Designing an antibody Fv against a phage tail assembly protein

The target, a phage tail assembly protein: MDTVTVKLNYPTAFDGVVRDSLTLRRPKVRDMRAAQKVAAGDEDGQELALFAALAEVAPSDLEGMDLDDYHRLQDAYFRFRTPRKDQPADAQKAGEAPADRASDVAA

The starting antibody Fv: VH: QVQLVQSGAEVKKPGSSVKVSCKASGGNFERLNISWVRQAPGQGLEYLGYIFLMFDSARYNQKFKGRVTITADKSTSTAYMELSSLRSEDTAVYYCARPITSEFYPDGKAYWGQGTMVTVSS VL: DVVMTQSPLSLPVTLGQPASISCRSSQSLVRSNGDTNLYWFQQRPGQSPRRLIYKVSNRDSGVPDRFSGSGSGTDFTLKISRVEAEDVGVYYCMQIVPLPYTFGQGTKLEIK

The site was largely helical. It combined an acidic stretch (target Asp42, Glu43, Asp44 and Glu47) with hydrophobic surfaces around target Ala35 and Leu50, Leu48 and Tyr70, and Tyr77 and Phe78. The heavy chain made most of the starting contacts. Residues are numbered sequentially along each chain, not by an antibody scheme. All structures were modeled, and the effects on binding are estimates that have not been tested by experiment.

The first variant was heavy Ser102→Gly/heavy Phe104→Thr/light Arg31→Phe. The serine had hydrogen-bonded to target Asp44, the phenylalanine had rested against target Asp44, Leu48 and Tyr70, and the arginine had paired with target Asp42. Predicted binding was weaker than for the starting design. No reliable pose emerged, so the loss of these interactions is only a plausible cause.

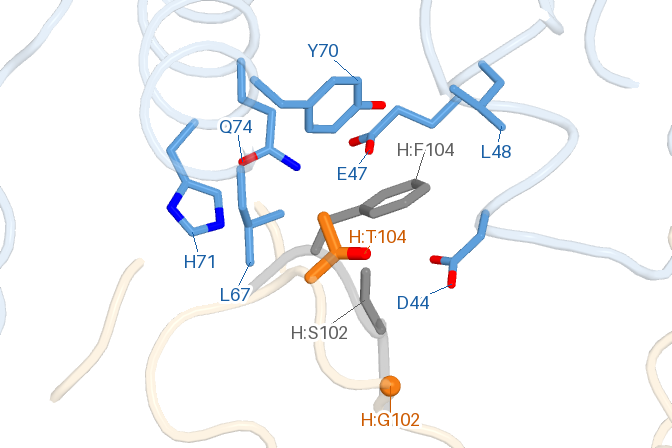
Heavy Phe104→Thr/Ser102→Gly laid onto the earlier pose, with old side chains gray, new ones orange and target residues, including Asp44, Leu48 and Tyr70, blue. Throughout, dashed lines are the polar contacts of just the one model drawn; the description keeps to bonds found in a majority of the models.

Next came heavy Met54→Ile/heavy Phe55→Tyr/light Val97→Tyr. In CDR-H2, the methionine had contacted target Glu47, Phe51, Tyr77 and Phe78, and the phenylalanine target Met32, Ala35, Gln36, Gln46 and Leu50. The valine had only grazed target Gly41. This variant was expected to be a weaker binder and could not be placed with confidence. A branched side chain or an added hydroxyl may have fitted these largely nonpolar surfaces poorly.

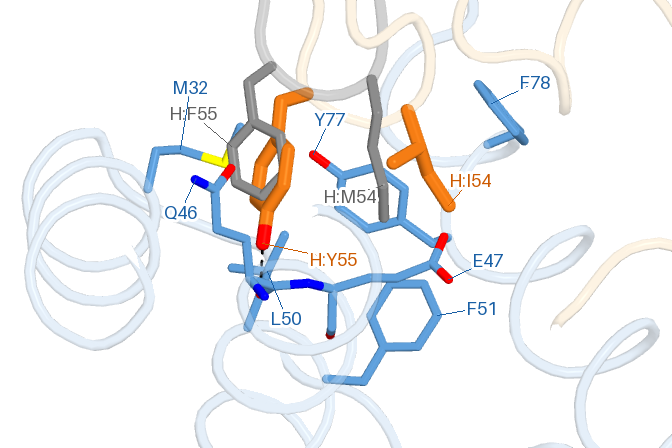
Heavy Phe55→Tyr/Met54→Ile with target Met32, Leu50, Phe51, Tyr77 and Phe78.

In CDR-H1, heavy Gly27→Lys/Arg31→Tyr replaced a glycine with no steady contact and an arginine that had formed a salt bridge with target Asp75 and leaned on target Phe78. Predicted binding weakened, and the pose was uncertain. Losing either the charge pair or the backbone freedom of glycine could have contributed.

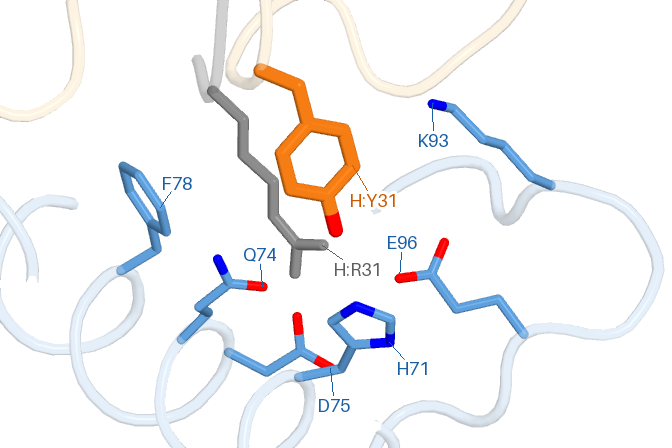
Heavy Arg31→Tyr overlaid on the earlier pose near target Gln74, Asp75 and Phe78.

Heavy Phe55→Leu/Ser57→Ile/Ser102→Gly changed the ring beside target Leu50 and the serines that had hydrogen-bonded to target Gln36 and Asp44, respectively. The result was expected to be a weaker binder. There was no dependable pose to inspect, but neither isoleucine nor glycine can supply a serine's side-chain hydrogen bond.

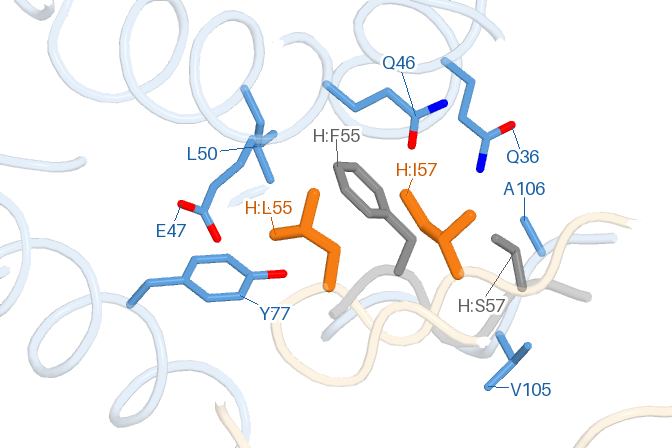
Heavy Phe55→Leu/Ser57→Ile with target Gln36, Gln46 and Leu50.

Heavy Ser102→Lys/light Asn33→Glu put a positive charge on the partner of target Asp44 and a negative one on a residue that had brushed target Asp42. Binding was predicted to be weaker, with no settled pose. The lysine may have been too long, or the glutamate may have been repelled by the acidic stretch.

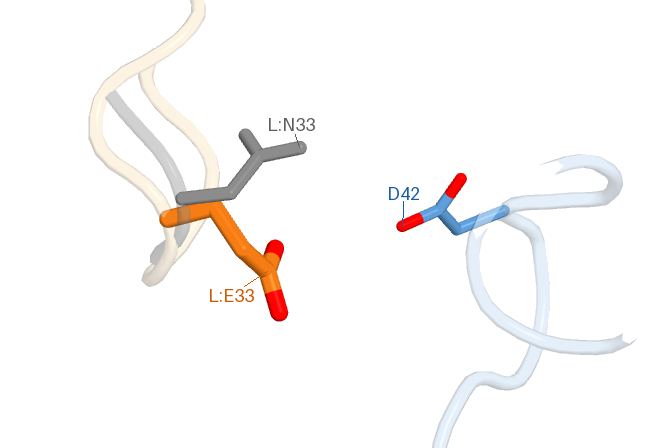
Light Asn33→Glu overlaid on the earlier pose beside target Asp42.

In heavy Tyr50→His/heavy Pro106→Ser/light Asn33→Asp, the tyrosine and asparagine had made glancing contact with target Glu43 and Asp42, respectively, while the proline had sat against target His71. Predicted binding was about the same, and the starting design remained the running best. The pose shifted, and heavy His50 packed against and hydrogen-bonded to target Glu43 as heavy Asn33 stopped doing so. The proline's contact and the bond from heavy Ser57 to target Gln36 also disappeared, so gains and losses perhaps cancelled.

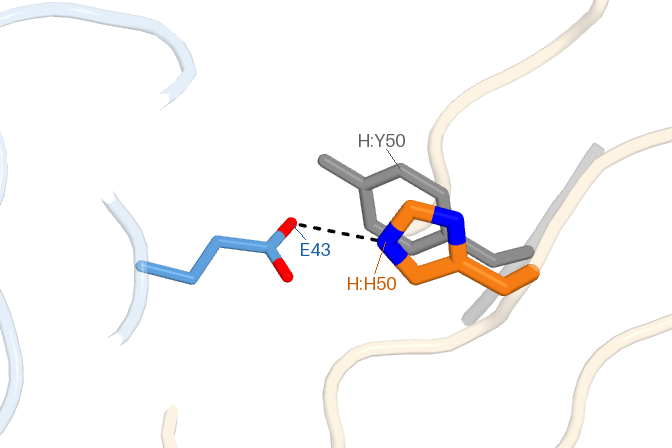
Heavy Tyr50→His beside target Glu43, with the earlier antibody laid onto the new pose.

Heavy Leu53→Lys/Phe104→His/Tyr105→Ala altered the ring against target Leu48 and Tyr70 along with two marginal residues, the leucine near target Arg81 and the tyrosine near target Glu47, His71 and Gln74. A weaker binder was expected. Its pose was unresolved, though a more polar ring on the hydrophobic patch and a lysine near an arginine were both possible liabilities.

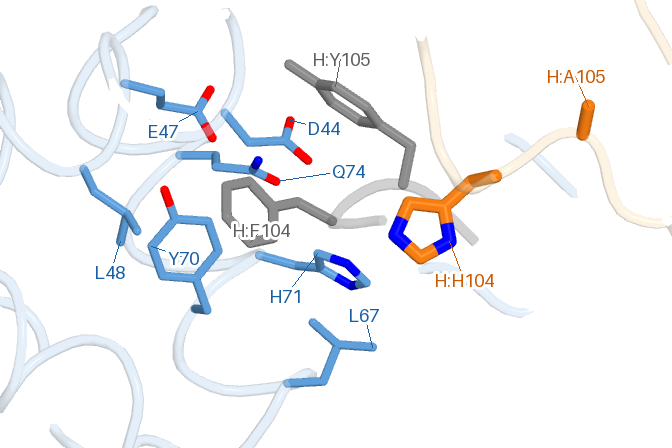
Heavy Phe104→His/Tyr105→Ala overlaid on the earlier pose near target Leu48, Tyr70 and His71.

Heavy Asn33→Asp/heavy Ser102→His/light Val97→Leu replaced the hydrogen-bond partners of target Glu43 and Asp44 and the valine at the edge of target Gly41. Predicted binding was weaker, and the contacts could not be read reliably. An aspartate facing target Glu43 would probably be repelled, although that replacement was not tested alone.

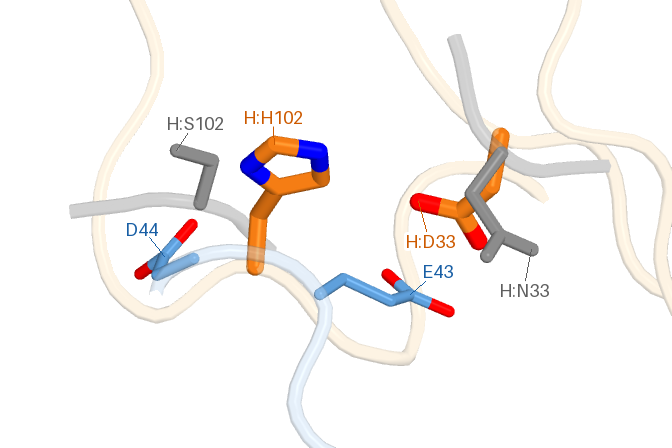
Heavy Ser102→His/Asn33→Asp overlaid on the earlier pose beside target Glu43 and Asp44.

Heavy Arg31→Ser/Phe55→Leu/Phe104→Leu exchanged the arginine paired with target Asp75 and the rings lying on target Leu50 and Leu48. Predicted binding was essentially unchanged, and the replacements were not kept. In a shifted pose, both leucines covered the surfaces the rings had covered, while heavy Ser31 still touched target Phe78 without the salt bridge. Heavy Ser57 lost its bond to target Gln36. Heavy positions 55 and 104 thus seemed to need hydrophobic bulk more than aromaticity.

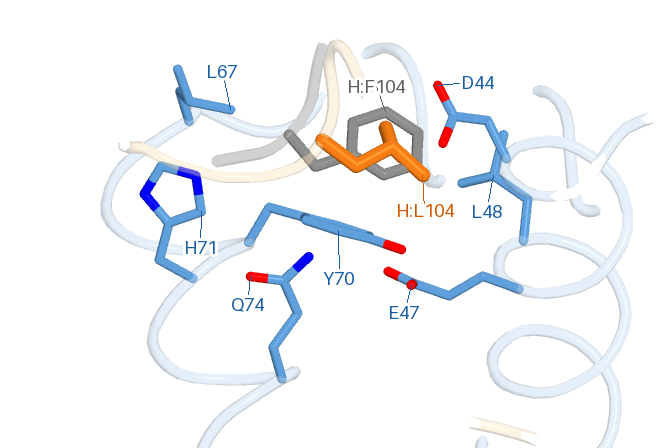
Heavy Phe104→Leu with target Asp44, Glu47, Leu48 and Tyr70.

Heavy Gly27→Leu/Phe55→Tyr enlarged the noncontacting glycine and added a hydroxyl to the ring among target Met32, Ala35 and Leu50. This variant was expected to be a much weaker binder, and it had no trustworthy pose. Burying a hydroxyl without a partner could have been costly, as could distorting CDR-H1.

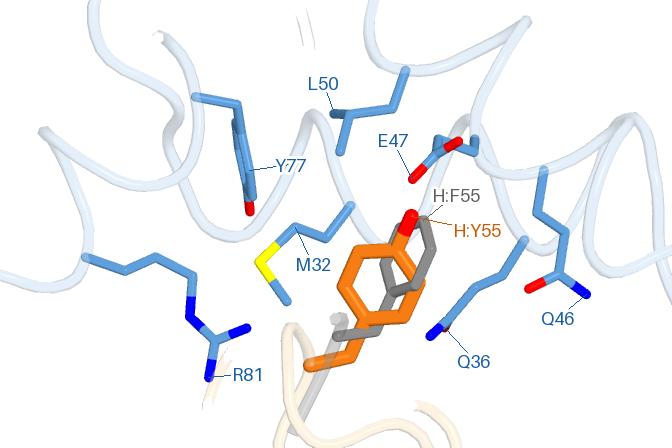
Heavy Phe55→Tyr with target Met32, Gln36, Gln46 and Leu50.

Heavy Arg31→Glu/Phe55→Arg/Ser102→Arg placed new charges at the contacts with target Asp75, Leu50 and Asp44, respectively. Binding was predicted to weaken. No clear pose was found, but an acid facing an acid and a charge on a hydrophobic surface would both be unfavorable.

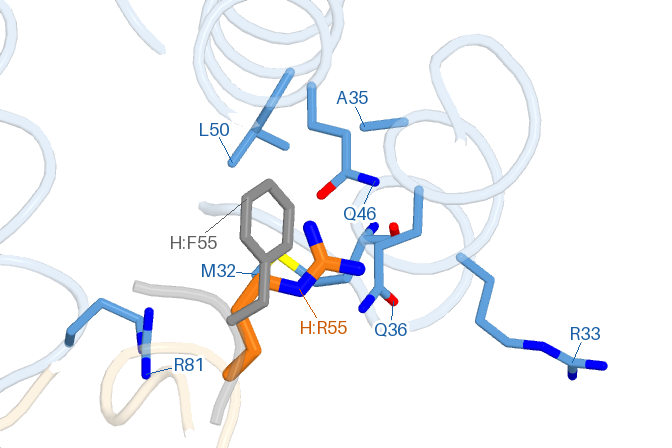
Heavy Phe55→Arg overlaid on the earlier pose near target Met32, Ala35, Gln36 and Leu50.

In heavy Asn28→Asp/heavy Glu103→Lys/light Tyr101→Phe, the asparagine had made no steady contact, the glutamate had shared a backbone hydrogen bond with target Asp44, and the tyrosine had skimmed target Gly41 and Glu43. Predicted binding was stronger, and this variant became the running best. The pose adjusted so that light Phe101 lay against target Ala40 and Gly41 and heavy Arg31 reached target Gln74. Heavy Lys103 kept the backbone bond, and heavy Asp28 stayed out of contact. Reversing a charge beside the acidic stretch and packing more closely on the target loop may both have helped.

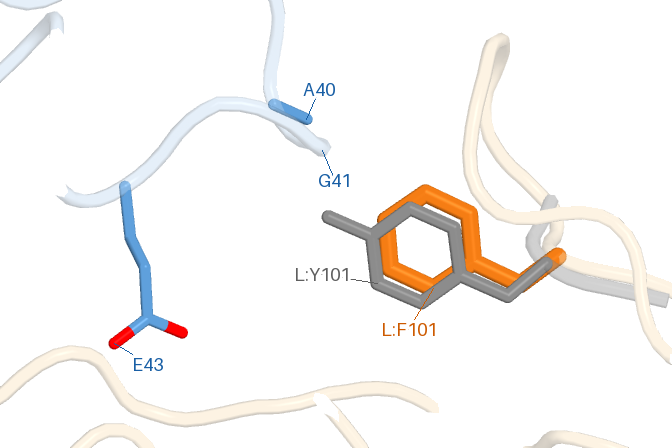
Light Tyr101→Phe with target Ala40, Gly41 and Glu43.

On that background came heavy Arg31→Leu/Phe55→Tyr/Arg98→Tyr. Heavy Arg31 had contacted target Gln74 and Phe78, the phenylalanine had covered the patch around target Leu50, and heavy Arg98 had formed a salt bridge with target Glu43. Predicted binding was much weaker, with no reliable pose. Tyrosine at heavy 55 again accompanied a loss, though removing two positive charges near an acidic surface may have mattered as much.

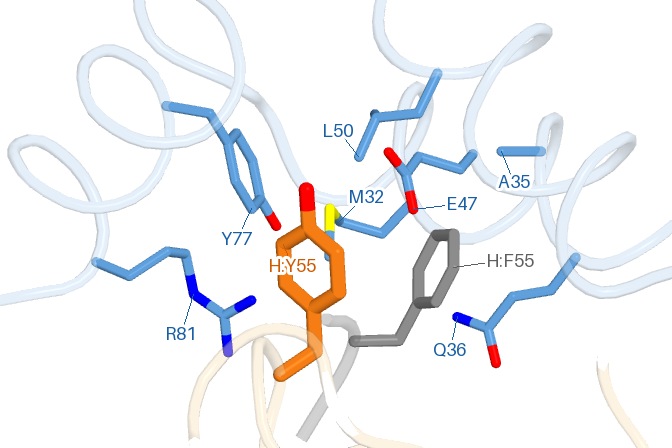
Heavy Phe55→Tyr overlaid on the earlier pose near target Met32, Ala35 and Leu50.

Heavy Tyr105→Ser/Pro106→Arg changed neighbors in CDR-H3. In the running best, the tyrosine had no steady contact and the proline only just reached target Leu67. The variant was expected to be a stronger binder, and both replacements were carried forward. Heavy Arg106 lay against target His71 and formed a salt bridge with target Asp75, while heavy Ser105 grazed target His71. The new charge pair plausibly helped, even though light Arg31 lost its salt bridge to target Asp42.

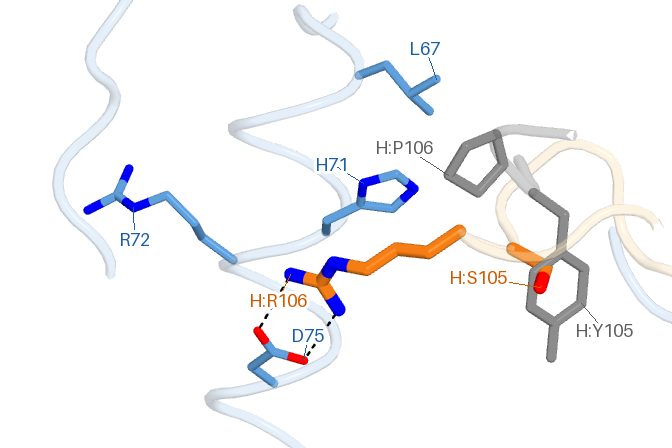
Heavy Pro106→Arg/Tyr105→Ser with target Leu67, His71 and Asp75.

Heavy Ser105→Tyr/light Thr36→Ser restored the tyrosine beside target His71 and trimmed a threonine that had no steady contact. Predicted binding fell below that of the running best. The tyrosine only brushed target His71 and Gln74, the pose moved, and light Arg31 no longer lay against target Asp42. This hinted that the small residue at heavy 105 was useful in itself, although the light replacement could not be ruled out.

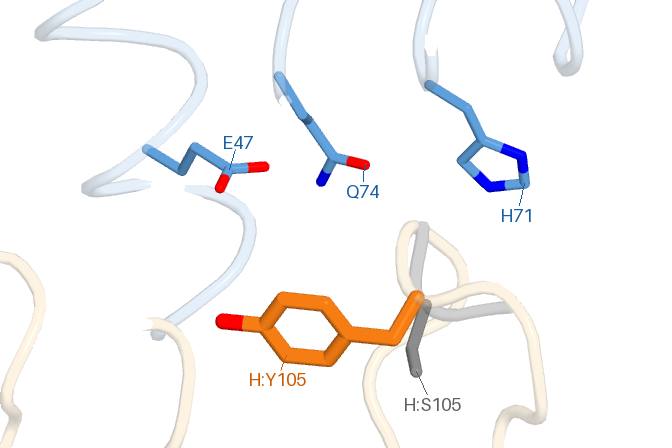
Heavy Ser105→Tyr with target Glu47, His71 and Gln74.

Heavy Ala58→Arg/Ser102→Arg/Arg106→Thr replaced a noncontacting alanine, the serine bonded to target Asp44, and the arginine on target His71 and Asp75. A much weaker binder was expected. In a shifted pose, heavy Arg102 formed salt bridges with target Asp44 and Glu47, but heavy Thr106 hardly reached target His71, heavy Arg58 found no partner, and heavy Ser57 lost its bond to target Gln36. The new charge pairs apparently did not repay the rearrangement and the lost bridge to target Asp75.

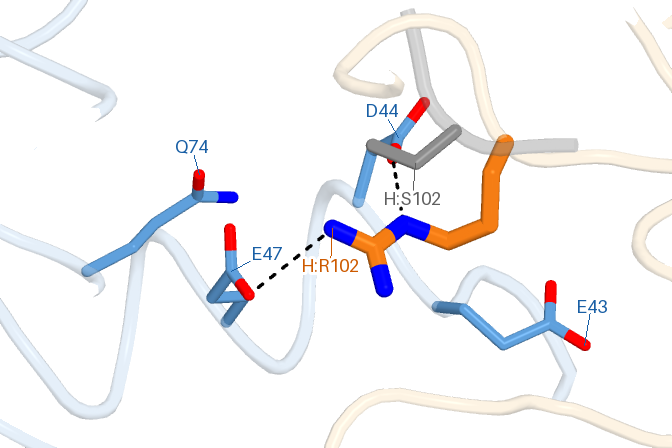
Heavy Ser102→Arg with target Glu43, Asp44 and Glu47.

Heavy Phe55→Leu/Ser57→Asp/Ala58→Ile changed the CDR-H2 ring on target Met32, Ala35 and Leu50, the serine bonded to target Gln36, and the noncontacting alanine. Predicted binding was much stronger, making this the running best. As the pose shifted, heavy Leu55 packed against target Ala35, Gln46 and Leu50, and both it and heavy Asp56 gained backbone hydrogen bonds with target Gln36. Heavy Asp57 lay against target Gln36 and Gln46 and hydrogen-bonded to the latter, while heavy Ile58 grazed target Asp100, Ala102 and Ser103. Heavy Tyr50 gained a bond to the backbone of target Gly41, and heavy Met54 left target Phe51. Leucine at heavy 55 had already appeared in variants with weaker or unchanged predicted binding, so the gain probably depended on its neighbors, perhaps through a better seating of the whole loop.

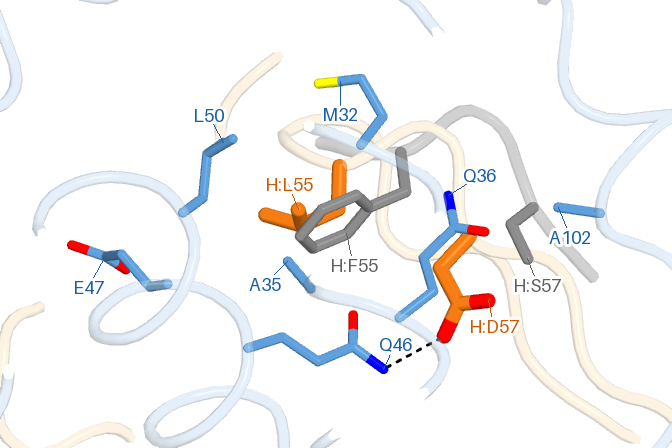
Heavy Phe55→Leu/Ser57→Asp with target Ala35, Gln36, Gln46 and Leu50.

That variant was the best overall and was expected to be a much stronger binder than the start. It had a confidently modeled interface and carried heavy Asn28→Asp/Phe55→Leu/Ser57→Asp/Ala58→Ile/Glu103→Lys/Tyr105→Ser/Pro106→Arg and light Tyr101→Phe.

The final design: VH: QVQLVQSGAEVKKPGSSVKVSCKASGGDFERLNISWVRQAPGQGLEYLGYIFLMLDDIRYNQKFKGRVTITADKSTSTAYMELSSLRSEDTAVYYCARPITSKFSRDGKAYWGQGTMVTVSS VL: DVVMTQSPLSLPVTLGQPASISCRSSQSLVRSNGDTNLYWFQQRPGQSPRRLIYKVSNRDSGVPDRFSGSGSGTDFTLKISRVEAEDVGVYYCMQIVPLPFTFGQGTKLEIK

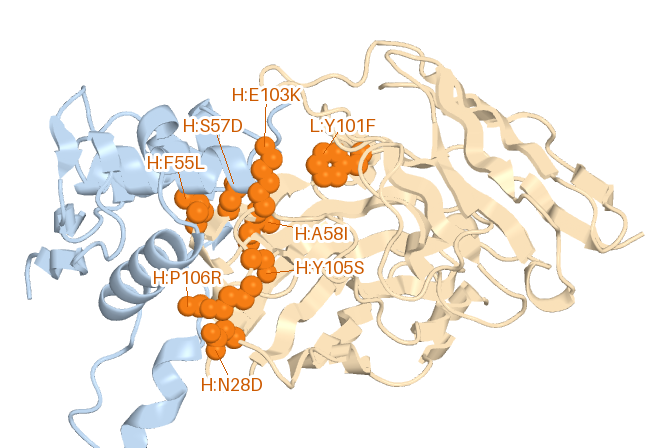
The whole final complex, with the target pale blue, the antibody pale orange and the side chains that differ from the start as orange spheres.

Because the replacements always came in groups, preferences at single positions remain inferences. The predictions favored hydrophobic side chains on the target helices: heavy Met54 on target Tyr77 and Phe78, heavy Leu55 on target Ala35 and Leu50, and phenylalanine, or possibly leucine, at heavy 104 on target Leu48 and Tyr70. Beside these, they favored heavy Asp57 as a hydrogen-bond partner for target Gln46, light Phe101 against target Gly41, and a small residue at heavy 105.

Toward the target's acids, the predictions favored small neutral donors, with heavy Asn33 at target Glu43 and heavy Ser102 at target Asp44. Around them they favored positive charge, with heavy Arg98 at target Glu43, heavy Lys103 by target Asp44, and heavy Arg31 and Arg106 at target Asp75. They argued against tyrosine or arginine at heavy 55, polar residues at heavy 104, and acids at heavy 31 or 33. Every variant that replaced heavy Gly27 or Ser102 was predicted to bind more weakly, even when heavy Arg102 made new salt bridges, so complementary charge appeared to help only where the side chain also fitted.